A helical surface that mixes leucines with aspartates and arginines poses a double problem: a binder has to cover the hydrocarbon while leaving the neighbouring charges with partners or with water. The surface here belonged to a Cupin 2 conserved barrel domain-containing protein from Pseudomonadota, and the binder was a 114-residue nanobody.

Target sequence: MSDQKTHSILRDALLDFFRNHSDTAAFDPFRGNMTGCGDDWVPTPKKELPVTRFLEKAVESACHESHDLLLLFARYSEKLKWEQTYTQGKDSIGDDMVNGYGFVEIIGKWGPFVSTQVRAGIGLFAPNVNYPMHYHSAEEVYCLLSGSADFRFDEGLTRRRDAGDTVYIRSMRHHGFRILSSPLAIFYIWQAGDLREKSTFVE

Starting nanobody: QVQLVESGGGLVQAGGSLRLSCAASGSISDFYLTGWYRQAPGKQRELVAAILIDDGIYYADSVKGRFTLSRDNAKNTVYLQMNSLKPEDTAVYYCNVYDKDTYWGQGTQVTVSS

Predicted structure:
């Protein structure tokens, strides 16, 4: 199968997953831009990261609503560009985070399906990784596909989220999370604000 | 909408074999994935085996080498050949299709006695 066909199957699977869960209130702000995604495809390089070794474990801990979607991503993972935004030594994240996270974007400014309105794809985190408190101008939604994490939105309060849960994050809301014993996989959407922005860590 | 009809479950002695069948409405070769899940009492539903749209086949580690997944596109039917069955394989087996949404059969009971 060509890279374009593989990317098309994964884009369609993401859009179908969104549509089938779009009556969740957390998704409401994203409906217009997600349903308006076009077919502008560009080639992207293939890249693996250390975190991609956890894909099979993530599939094993997926909830039944997300299991098939995540299995498709795991099976076609070597055709994808796994990415990181934070640079070791320049950002306030530890080696555990650098070696234990990544994402694959299917819809976004740099492709493979070009959009200036949204960024959407799959994020993956190793067990026990801590993502420090951070913020950004884009509003965001996570849908947890597998695993569990303790989410922090304000000082002192931690809320457990599990596979099947959605988490809406308004523009500039401070958030962070710690992954529990299973790898965390998320479906993420960013929109509005500056979609090229790197998150700012809370000091 | 996809309709799924399972057959082939039953009671079998440990070490024996069963073949499950699932007939699907629509063209089975066009689905993102087609396969089987199982759920034992008190446990979560788990993937057993799946055929992807590119004809790649996935097996759970617990069944590799014992189970064989195949499909007949002309009959729109997927088969799970289960050999060397163990009591731990006792579960309800569900046919599963992923095509724009997830579809399930009603399930067929497999019981493996020692």

Every structure described here, and every gain, loss or tie, was computed rather than measured. All mutations were in the nanobody, and each trial was built on the current lead and compared with it.

## Trial 1: Y98Q

Tyr98, in the binder's CDR3, lay against target Asp68, Leu69 and Leu72. For the complex, Y98Q was predicted to be a strongly affinity-reducing change. The variant could not be placed reliably on the target. A flexible, polar glutamine was probably a poor substitute for a ring beside the leucines.

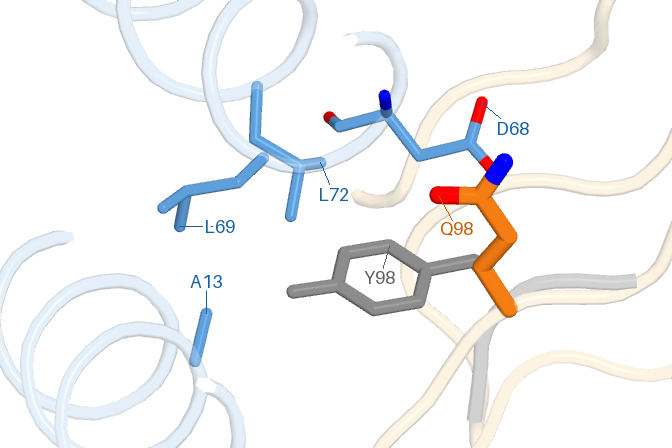
Y98Q overlaid on the earlier pose, with the old side chain gray, the new one orange, and target Ala13, Asp68, Leu69 and Leu72 blue. Throughout, dashed lines are the polar contacts of just the one model drawn; the text follows the consensus of the predictions, so the two can differ.

## Trial 2: L52Q

The binder's Leu52, in CDR2, rested on target Leu72, Arg75 and Tyr76. As a result of L52Q, predicted affinity fell sharply, and no dependable binding geometry emerged. Glutamine is close to leucine in size, so the likely trouble was its amide, which is costly to remove from water.

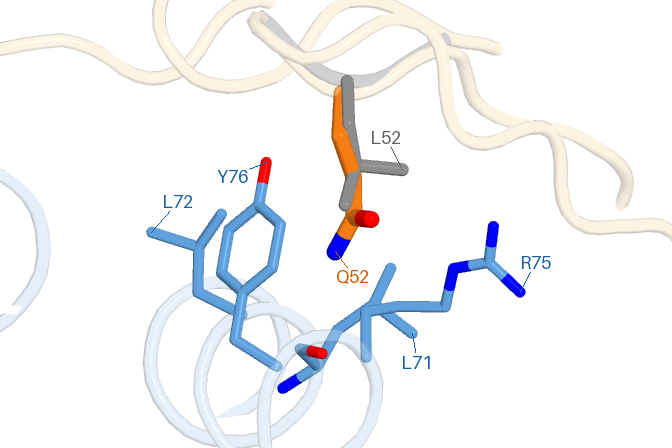
L52Q overlaid on the earlier pose, with target Leu71, Leu72, Arg75 and Tyr76.

## Trial 3: K100T

Lys100 in CDR3 leaned on target Asp16, and its backbone hydrogen-bonded to target Asn20. In the calculation, K100T seemed to hurt binding badly. The variant's placement was uncertain, but a long, positive side chain plausibly suited the nearby aspartate better than a short, branched one.

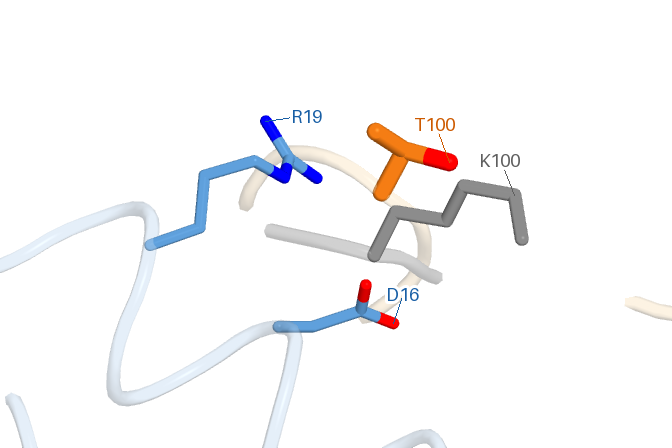
K100T overlaid on the earlier pose, near target Asp16 and Arg19.

## Trial 4: L33K

Leu33 in CDR1 touched target Asp68. Judged against the current lead, the L33K variant's modelled hold was far looser, and no well-defined complex resulted. Although lysine might have paired with the aspartate, the target's leucines lay close by, and burying a charge among them may have cost too much. The starting design remained the current lead.

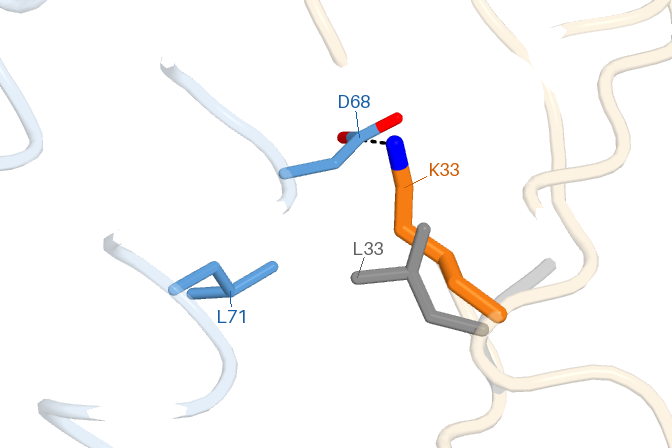
L33K beside target Asp68 and Leu71.

## Trial 5: Y32W

Tyr32 in CDR1 covered target Ile9, Asp12, Ala13 and Leu72 and hydrogen-bonded to Asp16. The predicted consequence of Y32W was strengthened binding, and the mutation was kept.

Tryptophan covered the same residues without that hydrogen bond, so its broader ring may have repaid the loss. Elsewhere, the backbone of binder Ile57 gained a hydrogen bond to target Arg75, while binder Asp101 came close to the like charge of target Asp16.

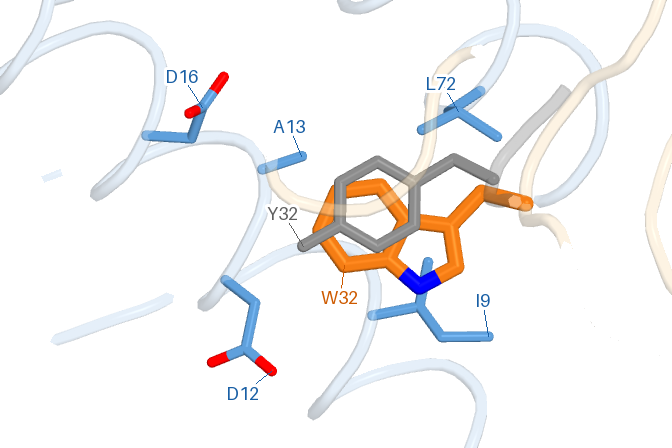
Y32W among target Ile9, Asp12, Ala13, Asp16 and Leu72.

## Trial 6: W32Y, L52Y and Y98L

In the current lead, Trp32 met target Ile9, Asp12, Ala13 and Leu72; binder Leu52 met target Arg75 and Tyr76; and binder Tyr98 met target Ala13, Asp68 and Leu72. The model estimated that W32Y, L52Y and Y98L together diminished binding, and the set was dropped.

The restored Tyr32 lacked the contact with target Asp12, the new Tyr52 lay on target Leu71 and Arg75, and the new Leu98 kept only target Asp68. Binder Asp54 gained a salt bridge to target Arg75, but binder Ile57 lost its hydrogen bond and binder Tyr58 left target Leu71. This trial alone could not assign the loss to any one mutation.

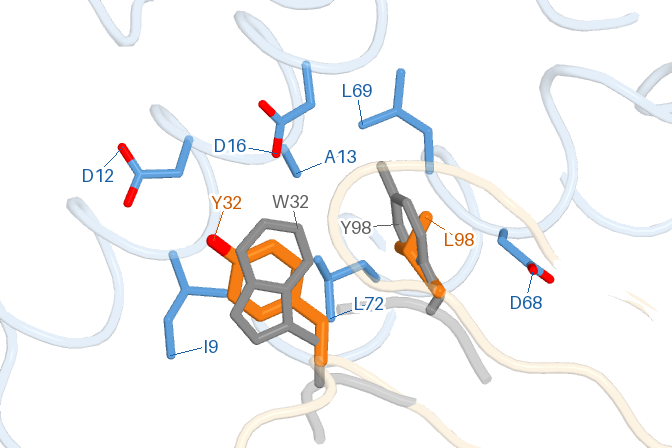
W32Y and Y98L with target Ile9, Asp12, Ala13, Asp68 and Leu72.

## Trial 7: Y98L

Y98L alone removed the CDR3 ring that spanned target Ala13, Asp68 and Leu72. It was computed to be a severely affinity-reducing change, leaving no trustworthy arrangement to inspect, and was discarded. Hydrophobicity apparently could not replace the ring's reach in this background. The milder loss in trial 6 suggested that the accompanying mutations had partly compensated.

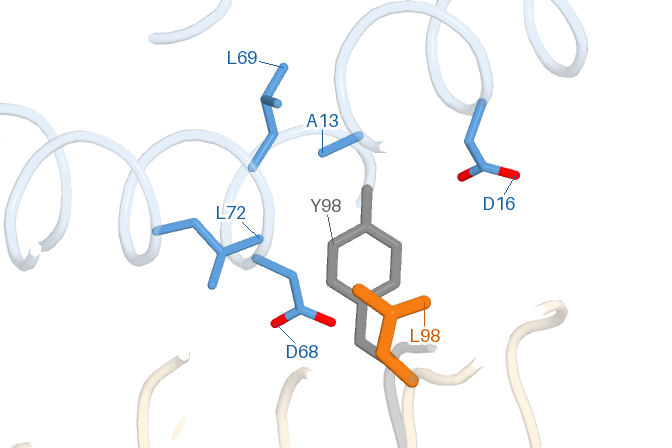
Y98L overlaid on the earlier pose, with target Ala13, Asp16, Asp68, Leu69 and Leu72.

## Trial 8: T102S

Thr102 in CDR3 had no steady contact with the target. With T102S, predicted affinity roughly held, and the current lead stayed. Serine grazed target Asp68, and binder Tyr98 gained a hydrogen bond to target Asp16. The threonine's methyl group seemed to matter little, and the extra bond brought no evident benefit.

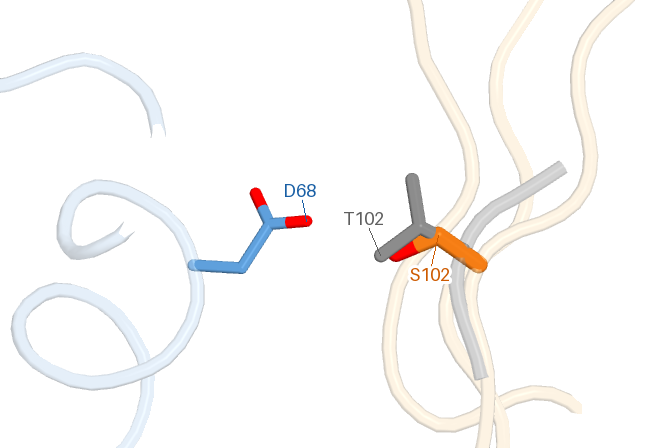
T102S near target Asp68.

## Trial 9: L52Y

L52Y, now by itself, replaced the CDR2 leucine lying against target Arg75 and Tyr76. It appeared to help modelled binding and was carried forward.

Tyrosine lay across target Leu71, Leu72 and Arg75 and hydrogen-bonded to the Leu71 backbone. Binder Leu47 shifted from target His67 to Leu71, binder Asp54 formed a salt bridge with target Arg75, and binder Tyr98 bonded to target Asp16, although binder Ile57 lost its backbone bond. Unlike glutamine, tyrosine offered a polar tip on a broad nonpolar body, which probably explained its fit.

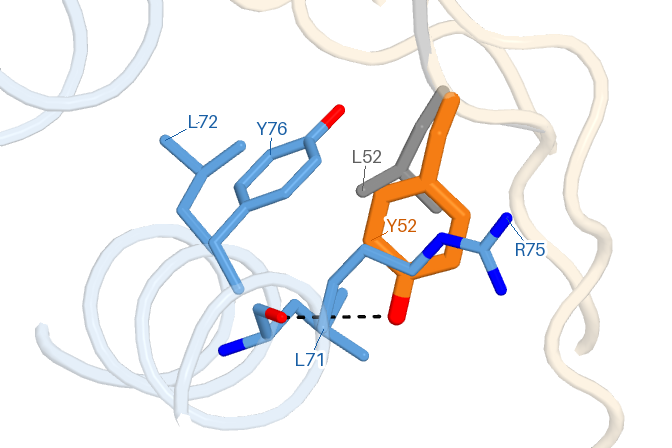
L52Y against target Leu71, Leu72, Arg75 and Tyr76.

## Trial 10: D54E, G56N and Y58F

These mutations all fell in CDR2. Binder Asp54 paired with target Arg75 and both touched and hydrogen-bonded to Tyr76; binder Gly56 skimmed target Arg75; and binder Tyr58 covered target Val59 and Leu71. Against the current lead, the triple variant's predicted grip was much looser. Its position on the target was unresolved, so contacts could not reveal which mutation was responsible.

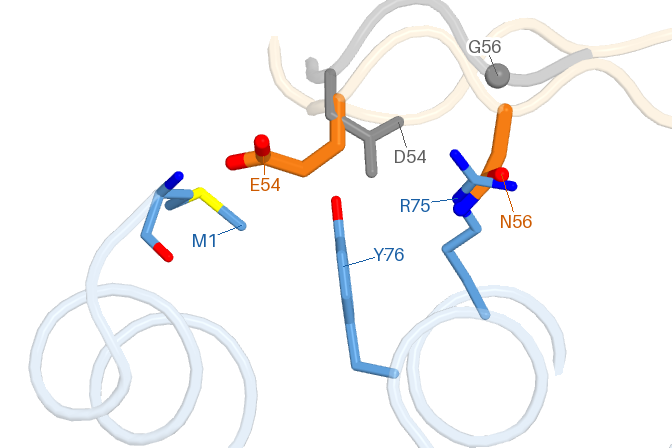
D54E and G56N overlaid on the earlier pose, with target Met1, Arg75 and Tyr76.

## Trial 11: D54Q

D54Q changed only the aspartate that engaged target Arg75 and Tyr76. The computed consequence was greatly weakened binding, with no convincing complex, so the aspartate stayed. Glutamine removed the charge and lengthened the side chain. Either could have mattered; the glutamate in trial 10 hinted at length, but it had not been tested alone.

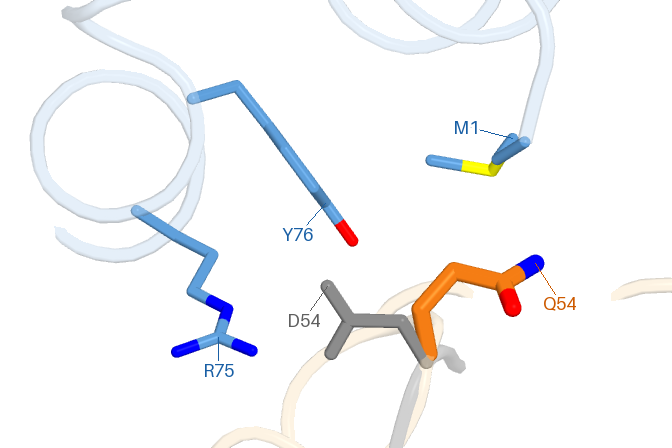
D54Q overlaid on the earlier pose, with target Met1, Arg75 and Tyr76.

## Trial 12: D101S

Asp101 in CDR3 sat near another carboxylate, that of target Asp16. The model estimated that D101S boosted binding, and the variant became the current lead. Serine only brushed that aspartate, while binder Leu47 regained target His67. Relief of charge repulsion was the likeliest explanation, since the serine itself added so little contact.

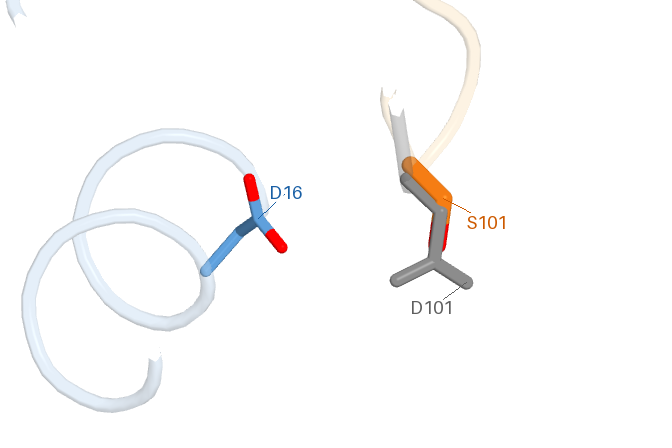
D101S beside target Asp16.

## Trial 13: W32Y, G56F and Y98L

Binder Trp32 covered target Ile9, Asp12, Ala13 and Leu72, and binder Gly56 just reached target Arg75. Binder Tyr98 touched target Ala13, Asp16, Asp68 and Leu72, with a hydrogen bond to Asp16. Together, W32Y, G56F and Y98L were predicted to be an affinity-enhancing change, and all were kept.

The restored Tyr32 lay on target Ile9 and Asp12, hydrogen-bonding to the latter. The new Phe56 rested against target Arg75, and the new Leu98 against target Asp16. Binder Thr102 now bonded to that aspartate through both backbone and side chain, and the backbone of binder Lys100 bonded to target Arg19. Contacts with target Met1 and His64 were lost.

An aromatic ring is a good partner for arginine, and the smaller leucine may have let CDR3 settle differently. Neither idea was isolated, but a mutation that had been damaging alone was accommodated in this setting.

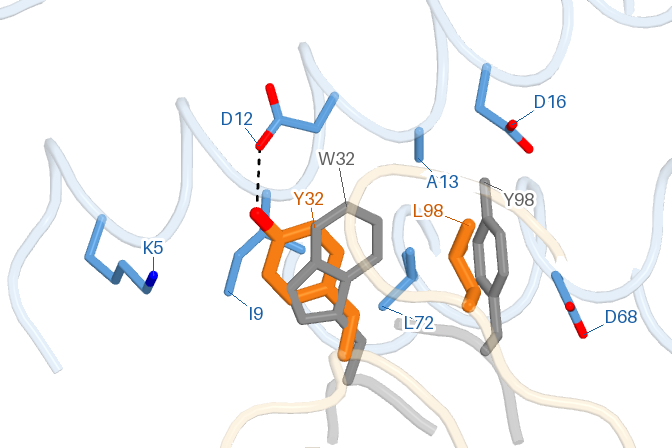
W32Y and Y98L with target Ile9, Asp12, Ala13, Asp16, Asp68 and Leu72.

## Trial 14: K100Y

Binder Lys100 now held target Arg19 through its backbone. Following K100Y, expected affinity dropped steeply. Tyrosine made only glancing contact with target Asp16, and the backbone bond was gone. Taken with K100T, this suggested that lysine's charge or flexibility helped position the loop, even when the direct contact came from the main chain.

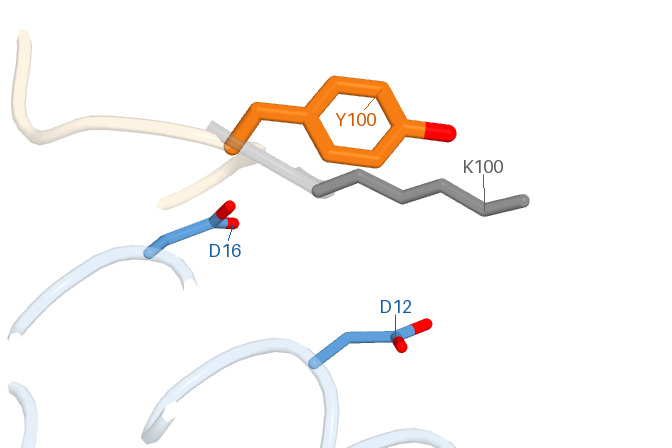
K100Y near target Asp12 and Asp16.

## Trial 15: L33W

By this stage, binder Leu33 was nestled against target Asp68, Leu71 and Leu72. L33W looked very harmful to predicted binding, and the variant found no settled orientation. Tryptophan was probably too bulky; together with the lysine result, that pointed to a space suited to a medium-sized nonpolar group.

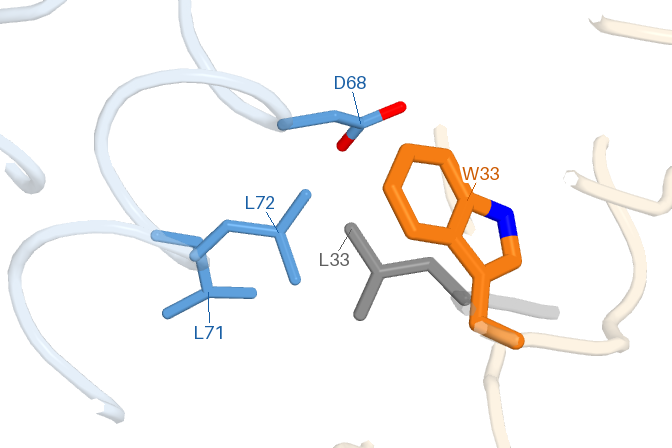
L33W with target Asp68, Leu71 and Leu72.

## Trial 16: Y52N

Binder Tyr52 spanned target Leu71, Leu72 and Arg75 and bonded to the Leu71 backbone. Relative to the current lead, the Y52N variant's computed hold was far looser. The nanobody adopted a different pose, with the asparagine scarcely reaching target Trp110. As with glutamine, an amide apparently could not supply the nonpolar surface needed here.

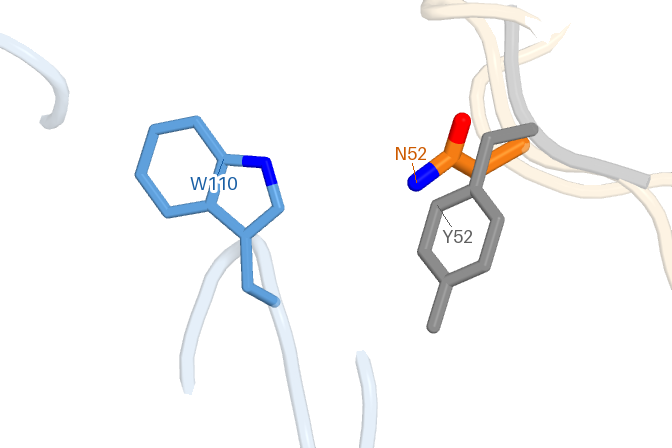
Y52N near target Trp110, with the old binder overlaid on the new pose.

## Trial 17: S101G

Ser101 in CDR3 lightly touched target Asp16 and Arg19. The modelled consequence of S101G was essentially preserved binding, and serine was retained. Glycine still grazed target Asp16, and binder Leu98 picked up target Asp68. This supported the idea that the earlier gain had come from removing the acid.

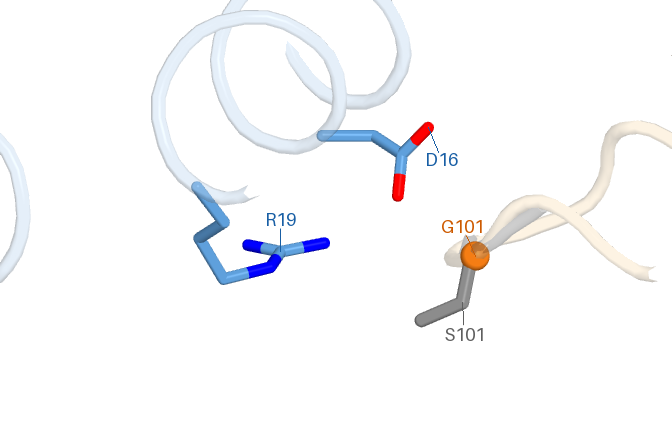
S101G beside target Asp16 and Arg19.

## Trial 18: L98R

Leu98 in CDR3 rested on target Asp16. The model estimated that L98R greatly diminished binding, and it gave no reliable picture of the complex. Despite the target's nearby aspartates, arginine may have been too long, or too costly to desolvate, in this space.

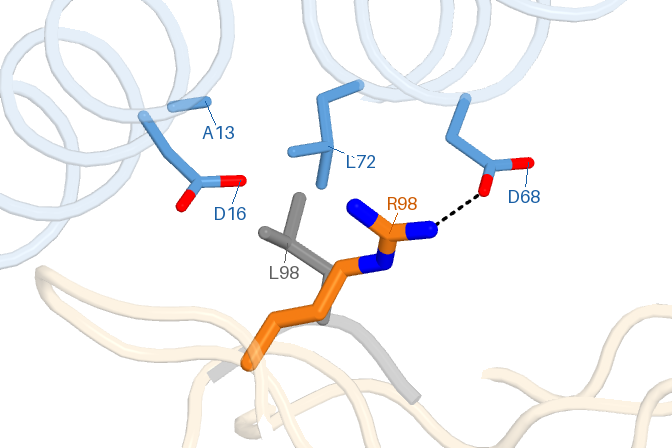
L98R overlaid on the earlier pose, with target Ala13, Asp16, Asp68 and Leu72.

## The final design and what the target wanted

The best design was the one from trial 13, predicted to bind far better than the start. It carried L52Y, G56F, Y98L and D101S, with position 32 back at tyrosine.

Final nanobody: QVQLVESGGGLVQAGGSLRLSCAASGSISDFYLTGWYRQAPGKQRELVAAIYIDDFIYYADSVKGRFTLSRDNAKNTVYLQMNSLKPEDTAVYYCNVLDKSTYWGQGTQVTVSS

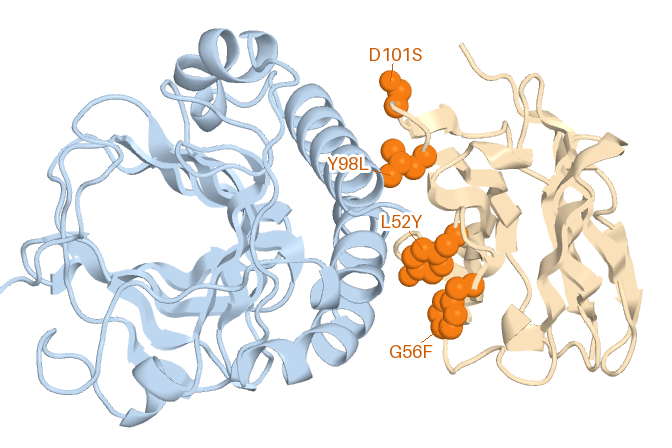
The whole final complex, with the target pale blue, the binder pale orange and the side chains that differ from the start as orange spheres.

The predictions favored nonpolar cover for target Leu71 and Leu72, centred on a leucine at binder position 33 and a tyrosine at 52 that also reached the target backbone. Binder Leu47 and Tyr58 extended that cover, and framework Tyr37 bonded to target Asp68, though none of these three was tested alone. Around target Arg75 and Tyr76, the favored partners were an aspartate at binder position 54 and, less certainly, an aromatic ring at 56.

Along the target helix bearing Asp12 and Asp16, the predictions favored an aromatic residue at binder position 32, lysine at 100 and a small neutral residue at 101, with Thr102 supplying hydrogen bonds. Binder position 98 depended on context: tyrosine served well, and leucine was favored only alongside other mutations. The changes to avoid were amides at 52, 54 or 98, charge or great bulk at 33, arginine at 98, and an acid at 101 facing the target's own aspartate.